Q: The target is a bacterial EthD family reductase: MIKVSVLYPKGENITFDTDYYCNKHIPLAKARFGSTCKKVEVEAGIGEEAPYIAVGNLYFESVEAFQFAFAQHEAELMGDVVNYTNATPVVQMSKVLIS

The starting antibody Fv, numbered sequentially along each chain, is: VH: EVHLLESGGNLVQPGGSLRLSCAASGFPLGLFLISWVRQAPGKGLEWVSGVDGFTGEKDYADAVKGRFTITRDNSKNTLYLQMNSLRAEDTAIYYCAKTSASGGVYYMNSWGQGTLVTVSS VL: DIQMTQSPSSLSASVGDRVTITCQASQDIDDNLAWYQQKPGKAPELRIYDASSLHTGVPSRFSGSGSGTDFTFTISSLQPEDIATYYCQQDDELPPTFGPGTKVDIK

The predicted pose of the binder on its target:
Amino acid sequence: MIKVSVLYPKGENITFDTDYYCNKHIPLAKARFGSTCKKVEVEAGIGEEAPYIAVGNLYFESVEAFQFAFAQHEAELMGDVVNYTNATPVVQMSKVLIS
Amino acid sequence: EVHLLESGGNLVQPGGSLRLSCAASGFPLGLFLISWVRQAPGKGLEWVSGVDGFTGEKDYADAVKGRFTITRDNSKNTLYLQMNSLRAEDTAIYYCAKTSASGGVYYMNSWGQGTLVTVSS
Amino acid sequence: DIQMTQSPSSLSASVGDRVTITCQASQDIDDNLAWYQQKPGKAPELRIYDASSLHTGVPSRFSGSGSGTDFTFTISSLQPEDIATYYCQQDDELPPTFGPGTKVDIK
């Protein structure tokens, strides 16, 4: 089980439309990834000094499963980013050690 | 919006060193193959180096192996090219270029404006 | 390394003309070929990938064809904004290699 964390950094003049992300973008991602994506969590940063406005966590069986699914839908998913934020997401892929 | 911005190009003497930077915005650098491509004045395009987003594997053109090192900092969404033992034939505009996320695919669908490196006595 | 050649090295044509550029690979690359447009003083821009697929936003007057070792890039009706150098590039194996370019001018 691996976790793909999509981290949206805070910054000057950076905005994030949480309603669109939760109700449009994430449903789009889930529809495209299908059963390959096992779980999704969406988090909002607590406090003005939190380094990230928001975090999207997506869970997959393996890096290879994520890579294959993302490659097929990359243009659509990345093209939708402008509709909810002007932040540049940072991505970390992690092995889940305890859950 | 996808954007790539190169910096660090300068005039250096043969044998010198430079470090180029490529600041990426609008996409997470760590999911894509990112490459450096150079173009000597009045000449064609030459791929220099790349790093795979998923594996972190780095590849180099034969002309630069052992002299150039590609690195990335995913937390800053920035790609680097450390250039050592520079030669006159390294004189070029250096472009940063992004591919699609498909494995085994090496065409560049987004390019930066380039940064000029001049190696001259 | 896979060597790429292009023909012609340069050409001049009138607005509205059909322009054809050819590219040859030193070995079979299936359809793993891209075409780039580079306007003077600008970075290259992708026009065609997988030999014949139009990149997003590319006008329909641009097309590509071929497979194996022989490839063709066509502009069906040349426009003033199409003045550029065009490069083919194989993406079948590392290192990706480019053709020498074809300079297209308006007469």
């Amino acid at each position: 089980m691996i976790k793909v964390s999509v981290l949206y950094p805070k910054g000057e003049n950076i905005t994030f439309d949480t309603d669109y992300y939760c109700n449009k973008h994430i449903p789009l991602a889930k529809a495209r990834f299908g059963s390959t994506c096992k779980k999704v969590e969406v988090e909002a940063g607590i406090g003005e000094e939190a380094p990230y406005i928001a975090v999207g966590n997506l869970y997959f069986e393996s890096v290879e499963a994520f890579q294959f699914a993302f490659a097929q839908h990359e243009a659509e998913l990345m093209g939708d980013v402008v509709n909810y934020t002007n932040a540049t997401p940072v991505v970390q892929m992690s092995k889940v050690l305890i859950s | 919006e996808v954007h790539l911005l190169e910096s660090g190009g300068n005039l250096v003497q043969p044998g010198g060193s430079l470090r180029l930077s490529c600041a990426a915005s609008g996409f997470p650098l760590g999911l894509f193959l990112i490459s450096w491509v150079r173009q000597a004045p009045g000449k064609g395009l030459e791929w220099v180096s790349g790093v795979d987003g998923f594996t972190g594997e780095k590849d180099y053109a034969d002309a630069v192996k052992g002299r150039f090192t590609i690195t990335r900092d995913n937390s800053k969404n920035t790609l680097y090219l450390q250039m050592n033992s520079l030669r006159a034939e390294d004189t070029a505009i250096y472009y940063c270029a992004k591919t699609s996320a498909s494995g085994g695919v090496y065409y560049m669908n987004s390019w930066g404006q380039g940064t000029l490196v001049t190696v001259s006595s | 390394d896979i060597q790429m050649t292009q023909s012609p090295s340069s050409l001049s044509a009138s607005v509205g003309d059909r322009v054809t550029i050819t590219c040859q690979a030193s070995q079979d690359i299936d359809d793993n070929l891209a075409w780039y447009q580079q306007k003077p003083g600008k970075a290259p821009e992708l026009r065609i990938y997988d030999a014949s697929s139009l990149h997003t936003g590319v006008p329909s007057r641009f097309s590509g064809s071929g497979s194996g070792t022989d490839f063709t890039f066509t502009i069906s009706s040349l426009q003033p904004e199409d003045i550029a150098t065009y490069y083919c590039q194989q993406d079948d194996e590392l290192p990706p290699t480019f053709g020498p370019g074809t300079k297209v001018d308006i007469k």

A: Nothing here comes from an assay; all structures and effects on binding are a model's predictions.

Q: What happens with heavy Asp52 to Asn and Ser100 to Lys?

A: The predicted effect is neutral, so the starting design remains the template. Neither residue at heavy 52 holds onto the target, and Lys100 only grazes target Ala71 and Glu74. Heavy Ala101 gains a backbone hydrogen bond to that glutamate, without evident benefit.

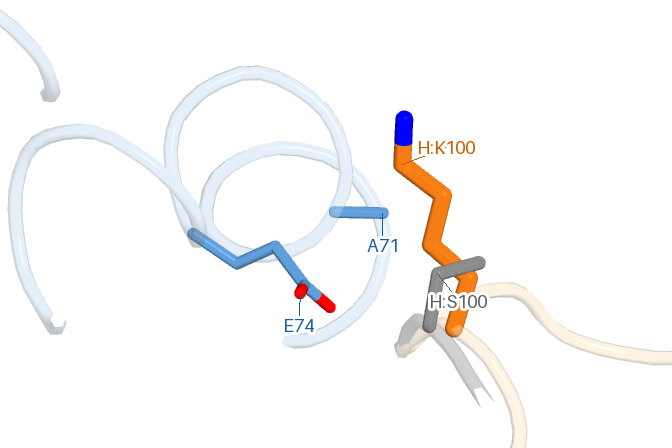
Heavy Ser100 to Lys beside target Ala71 and Glu74, with the old side chain gray, the new one orange and target residues blue. Throughout, dashed lines are the polar contacts of just the one model drawn; the discussion ignores those that don't recur across predictions.

Q: And heavy Gly103 to Leu?

A: This variant ranks better and becomes the template. Glycine at this CDR-H3 position hardly reaches target Gln67, whereas leucine rests against it. The gain probably comes from covering the nonpolar stretch of the glutamine side chain.

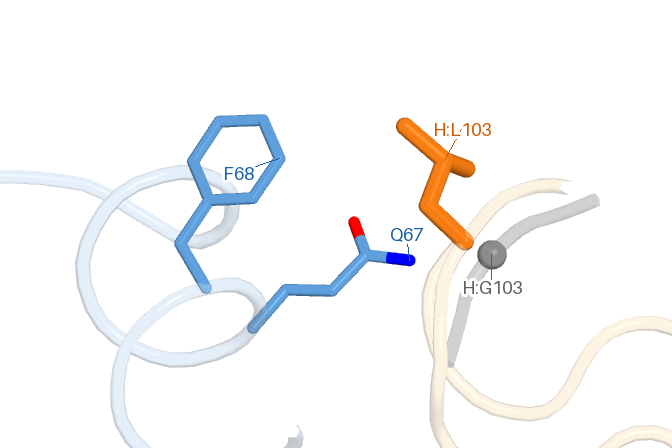
Heavy Gly103 to Leu, with target Gln67 and Phe68.

Q: What about heavy Pro28 to Ser with Leu103 to Gln?

A: The pair is computed to be strongly unfavorable and is dropped. In the template, Pro28 of CDR-H1 nestles against target Met78, Pro89 and Val91, and heavy Leu103 covers target Gln67. The variant cannot be placed reliably on the target. Making both side chains polar plausibly costs hydrophobic contact, but the blame cannot be divided.

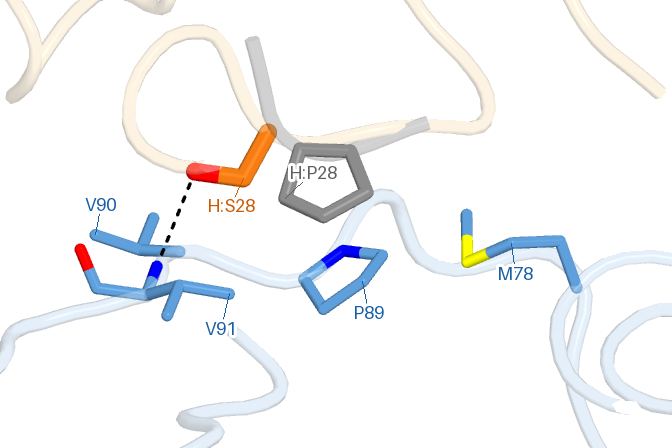
Heavy Pro28 to Ser, with target Met78, Pro89, Val90 and Val91.

Q: How does heavy Leu31 to Pro fare?

A: It is far less likely to bind, by the model, so Leu31 stays. This CDR-H1 leucine sits on a hydrophobic patch formed by target Phe66, Phe70 and Val91. With proline, no dependable binding arrangement emerges. Its ring restricts the backbone and removes an amide hydrogen, which may distort the loop.

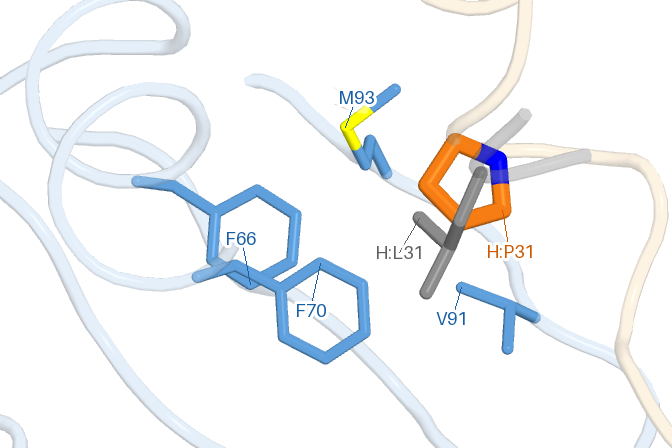
Heavy Leu31 to Pro, with target Phe66, Phe70, Val91 and Met93.

Q: What do heavy Gly26 to Arg and Phe32 to Tyr do?

A: Their predicted effect is positive, and both CDR-H1 edits enter the template. Arg26 keeps the backbone hydrogen bond to target Thr88, adds one to the backbone of target Thr85 and lies against target Asn86. Heavy Tyr32 preserves the ring contact with target Phe70 while also meeting target Glu74 and hydrogen bonding to it, a natural pairing of hydroxyl and carboxylate. Either edit could account for the gain.

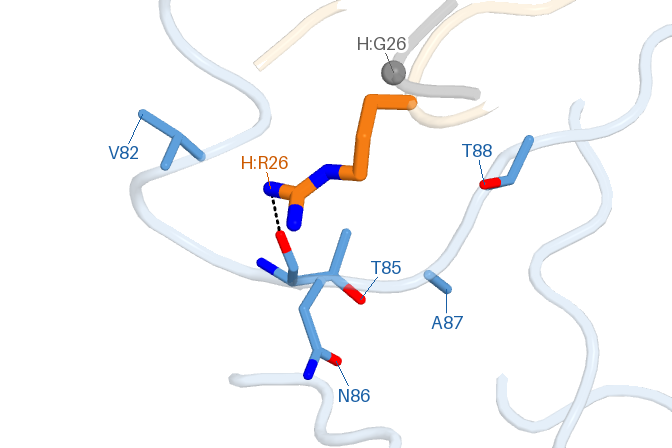
Heavy Gly26 to Arg, with target Thr85, Asn86 and Thr88 among the residues drawn.

Q: And heavy Gly30 to Ser?

A: The ranking is essentially unchanged, and the template keeps glycine. A faint contact with target Met93 gives way to a hydrogen bond with the backbone of target Val91. That bond may merely repay the cost of taking the polar groups out of water.

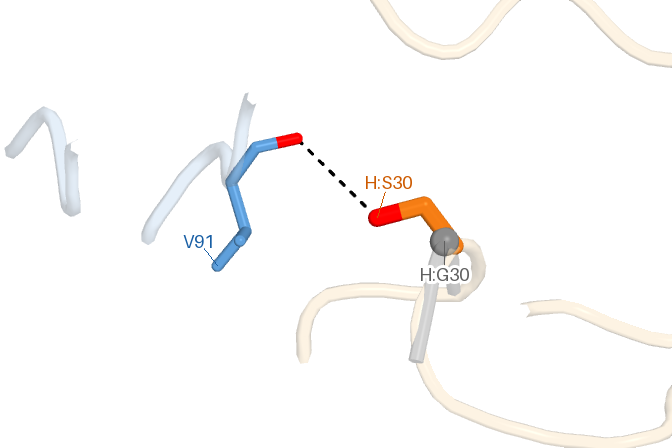
Heavy Gly30 to Ser, with target Val91.

Q: What comes of heavy Phe54 to Pro with Ser100 to Lys?

A: By the model, this variant is more likely to bind, and both edits carry forward. Pro54 in CDR-H2 still meets target Gln67 and Met93 but gives up Phe66, while heavy Lys100 only brushes target Glu74. Hydrogen bonds appear from heavy Asp52 to target Gln67 and from the heavy Ala101 backbone to target Glu74. Meanwhile, heavy Arg26 leaves target Asn86, and heavy Tyr32 leaves target Phe70. The loops may settle more favorably overall, though neither edit can be credited alone.

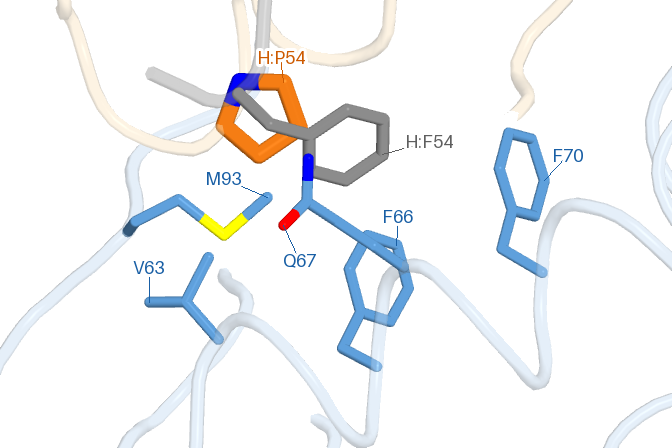
Heavy Phe54 to Pro, with target Val63, Phe66, Gln67, Phe70 and Met93.

Q: How about heavy Asp52 to Asn with Ser102 to Trp?

A: That ranks worse, and neither edit is kept. Asn52 maintains the hydrogen bond to target Gln67. In CDR-H3, Trp102 leans on target Ala71, which serine only skims, but heavy Ala101 loses its backbone bond to target Glu74. The bulky ring may displace its neighbor.

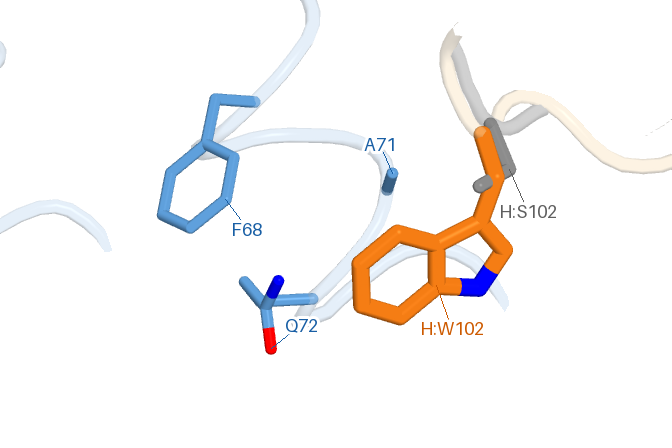
Heavy Ser102 to Trp, with target Phe68, Ala71 and Gln72.

Q: And heavy Ser102 to Trp by itself?

A: The predicted effect is strongly negative, so serine stays. Tryptophan again meets target Ala71, but heavy Ala101 loses both its packing and its backbone bond with target Glu74, and heavy Asp52 no longer bonds to target Gln67. Tryptophan alone is enough for the drop, apparently by unsettling surrounding contacts.

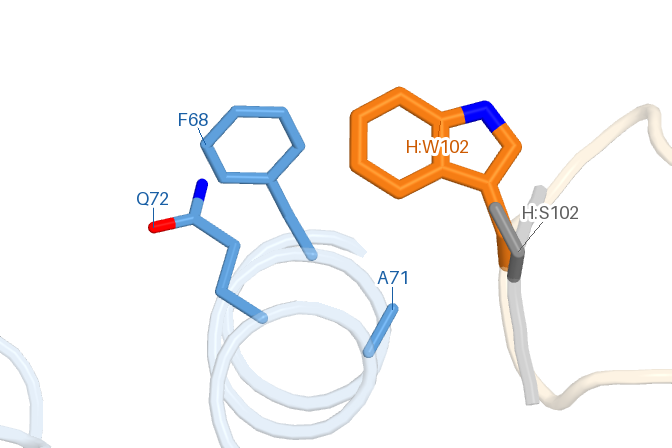
Heavy Ser102 to Trp, shown near target Phe68, Ala71 and Gln72.

Q: What if heavy Leu33 to Val accompanies Ser102 to Trp?

A: The variant ranks far worse than the template and is set aside. Neither residue at heavy 33, in CDR-H1, makes lasting contact with the target. Trp102 lies against target Ala71, and heavy Ala101 again loses its hold on target Glu74, suggesting the same problem.

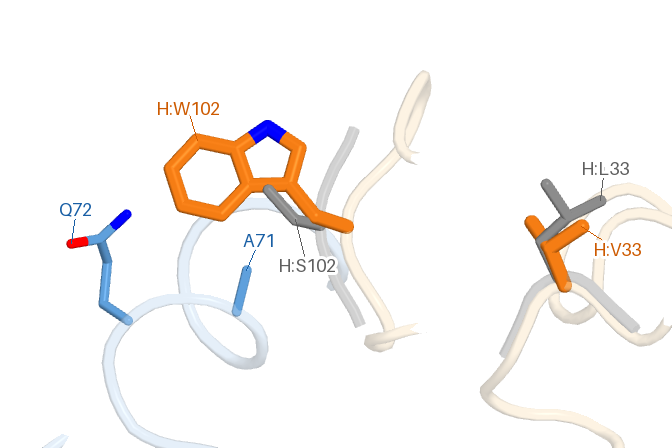
Heavy Ser102 to Trp and Leu33 to Val, with target Ala71 and Gln72.

Q: And heavy Pro54 to Ile with Ser102 to Trp?

A: This combination is computed to be unfavorable, leaving the template as it is. Ile54 reaches target Phe66 as well as Gln67 and Met93, while the tryptophan just grazes target Phe68. The hydrogen bonds from heavy Asp52 and Ala101 disappear, which may outweigh the added hydrophobic contact.

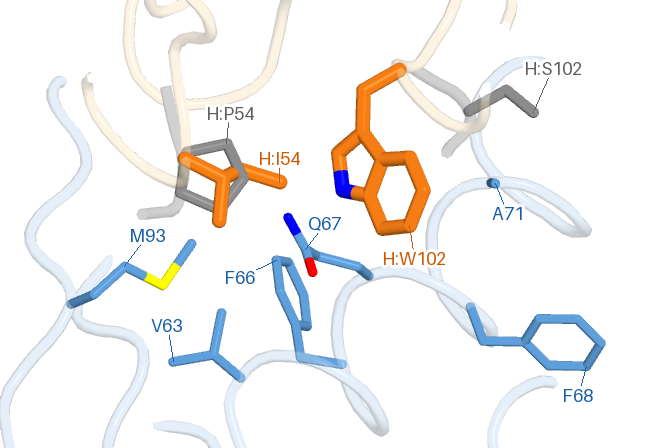
Heavy Pro54 to Ile and Ser102 to Trp, with target residues including Phe66, Gln67, Phe68 and Met93.

Q: What does heavy Leu103 to Ile do?

A: It is about as likely to bind, by the model, and leucine is retained. Both isomers rest on target Gln67, so this contact seems indifferent to where the side chain branches.

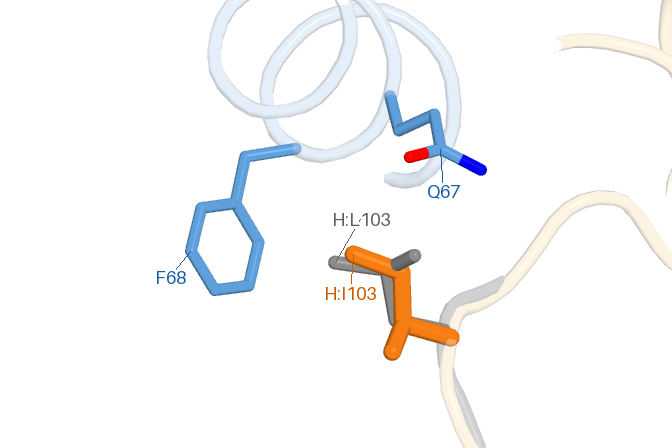
Heavy Leu103 to Ile, with target Gln67 and Phe68.

Q: And heavy Phe27 to Thr?

A: The predicted effect is negative, so Phe27 remains. It makes only glancing contact with target Thr88 and Pro89, and threonine still brushes Thr88, so the contacts explain little. The aromatic ring might support CDR-H1 from within.

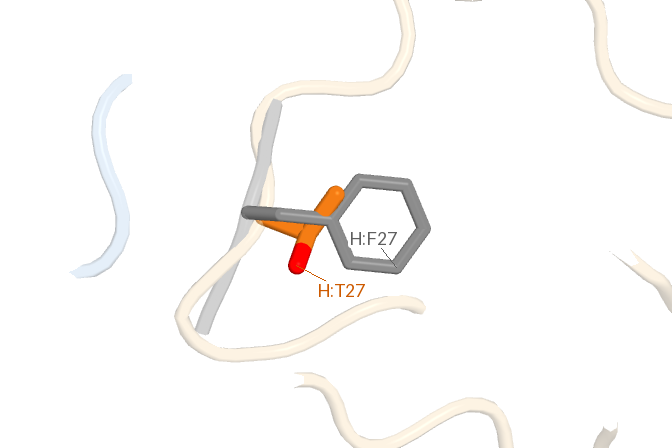
Heavy Phe27 to Thr, with no target residue near enough to draw.

Q: What about heavy Leu31 to Pro with Leu103 to Ile?

A: The pair ranks far worse and is discarded. Pro31 keeps target Phe66, Phe70 and Val91 and adds Met93. Heavy Ile103 meets target Glu64 as well as Gln67, and heavy Pro54 gains target Val63, but heavy Asp52 loses its bond to target Gln67. Since Ile103 alone is neutral and Pro31 alone is strongly unfavorable in an earlier template, proline is the likely cause, perhaps through backbone strain.

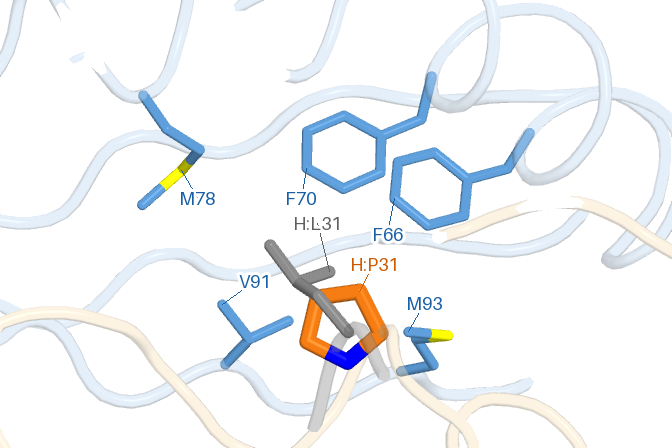
Heavy Leu31 to Pro, with target Phe66, Phe70, Met78, Val91 and Met93.

Q: How do heavy Leu29 to Ile and Pro54 to Ile fare?

A: They are computed to be neutral and are not adopted. Heavy 29 stays out of regular contact either way. Ile54 adds target Phe66, and heavy Arg26 rests on target Asn86 and bonds to its backbone, but heavy Ala101 loses its bond to target Glu74. The gains and the loss may cancel.

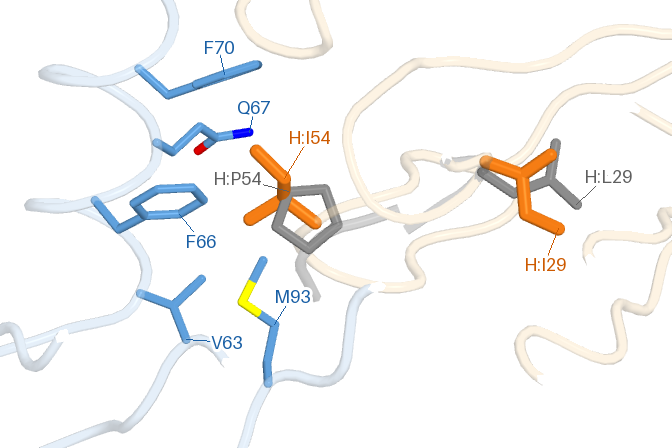
Heavy Pro54 to Ile and Leu29 to Ile, with target Val63, Phe66, Gln67, Phe70 and Met93.

Q: Which design ranks best overall?

A: The template carrying heavy Arg26, Tyr32, Pro54, Lys100 and Leu103 ranks far better than the start, with moderate confidence in its predicted interface. Its sequence is: VH: EVHLLESGGNLVQPGGSLRLSCAASRFPLGLYLISWVRQAPGKGLEWVSGVDGPTGEKDYADAVKGRFTITRDNSKNTLYLQMNSLRAEDTAIYYCAKTKASLGVYYMNSWGQGTLVTVSS VL: DIQMTQSPSSLSASVGDRVTITCQASQDIDDNLAWYQQKPGKAPELRIYDASSLHTGVPSRFSGSGSGTDFTFTISSLQPEDIATYYCQQDDELPPTFGPGTKVDIK

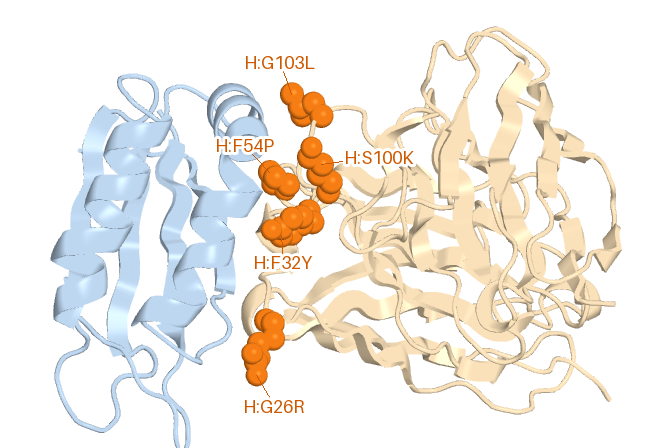
The whole final complex, with the target pale blue, the binder pale orange and side chains that differ from the start as orange spheres.

Q: What does this target want from a binder?

A: The predictions favor a hydrophobic center supplied by the heavy chain, with no light chain contacts. Heavy Pro28 covers target Met78 and Pro89 through Val91, and heavy Leu31 covers target Phe66, Phe70 and Val91. Leucine or isoleucine at heavy 103 suits target Gln67, and proline, or apparently isoleucine, at heavy 54 suits target Gln67 and Met93.

Around that center they favor hydrogen bonds: the heavy Arg26 backbone to target Thr88, heavy Asp52 to target Gln67, and heavy Tyr32 and the Ala101 backbone to target Glu74.

They disfavor proline at heavy 31, tryptophan in place of the small Ser102, threonine in place of Phe27, and making heavy 28 and 103 polar together. Extra contact alone is a poor guide, especially when neighboring hydrogen bonds are lost.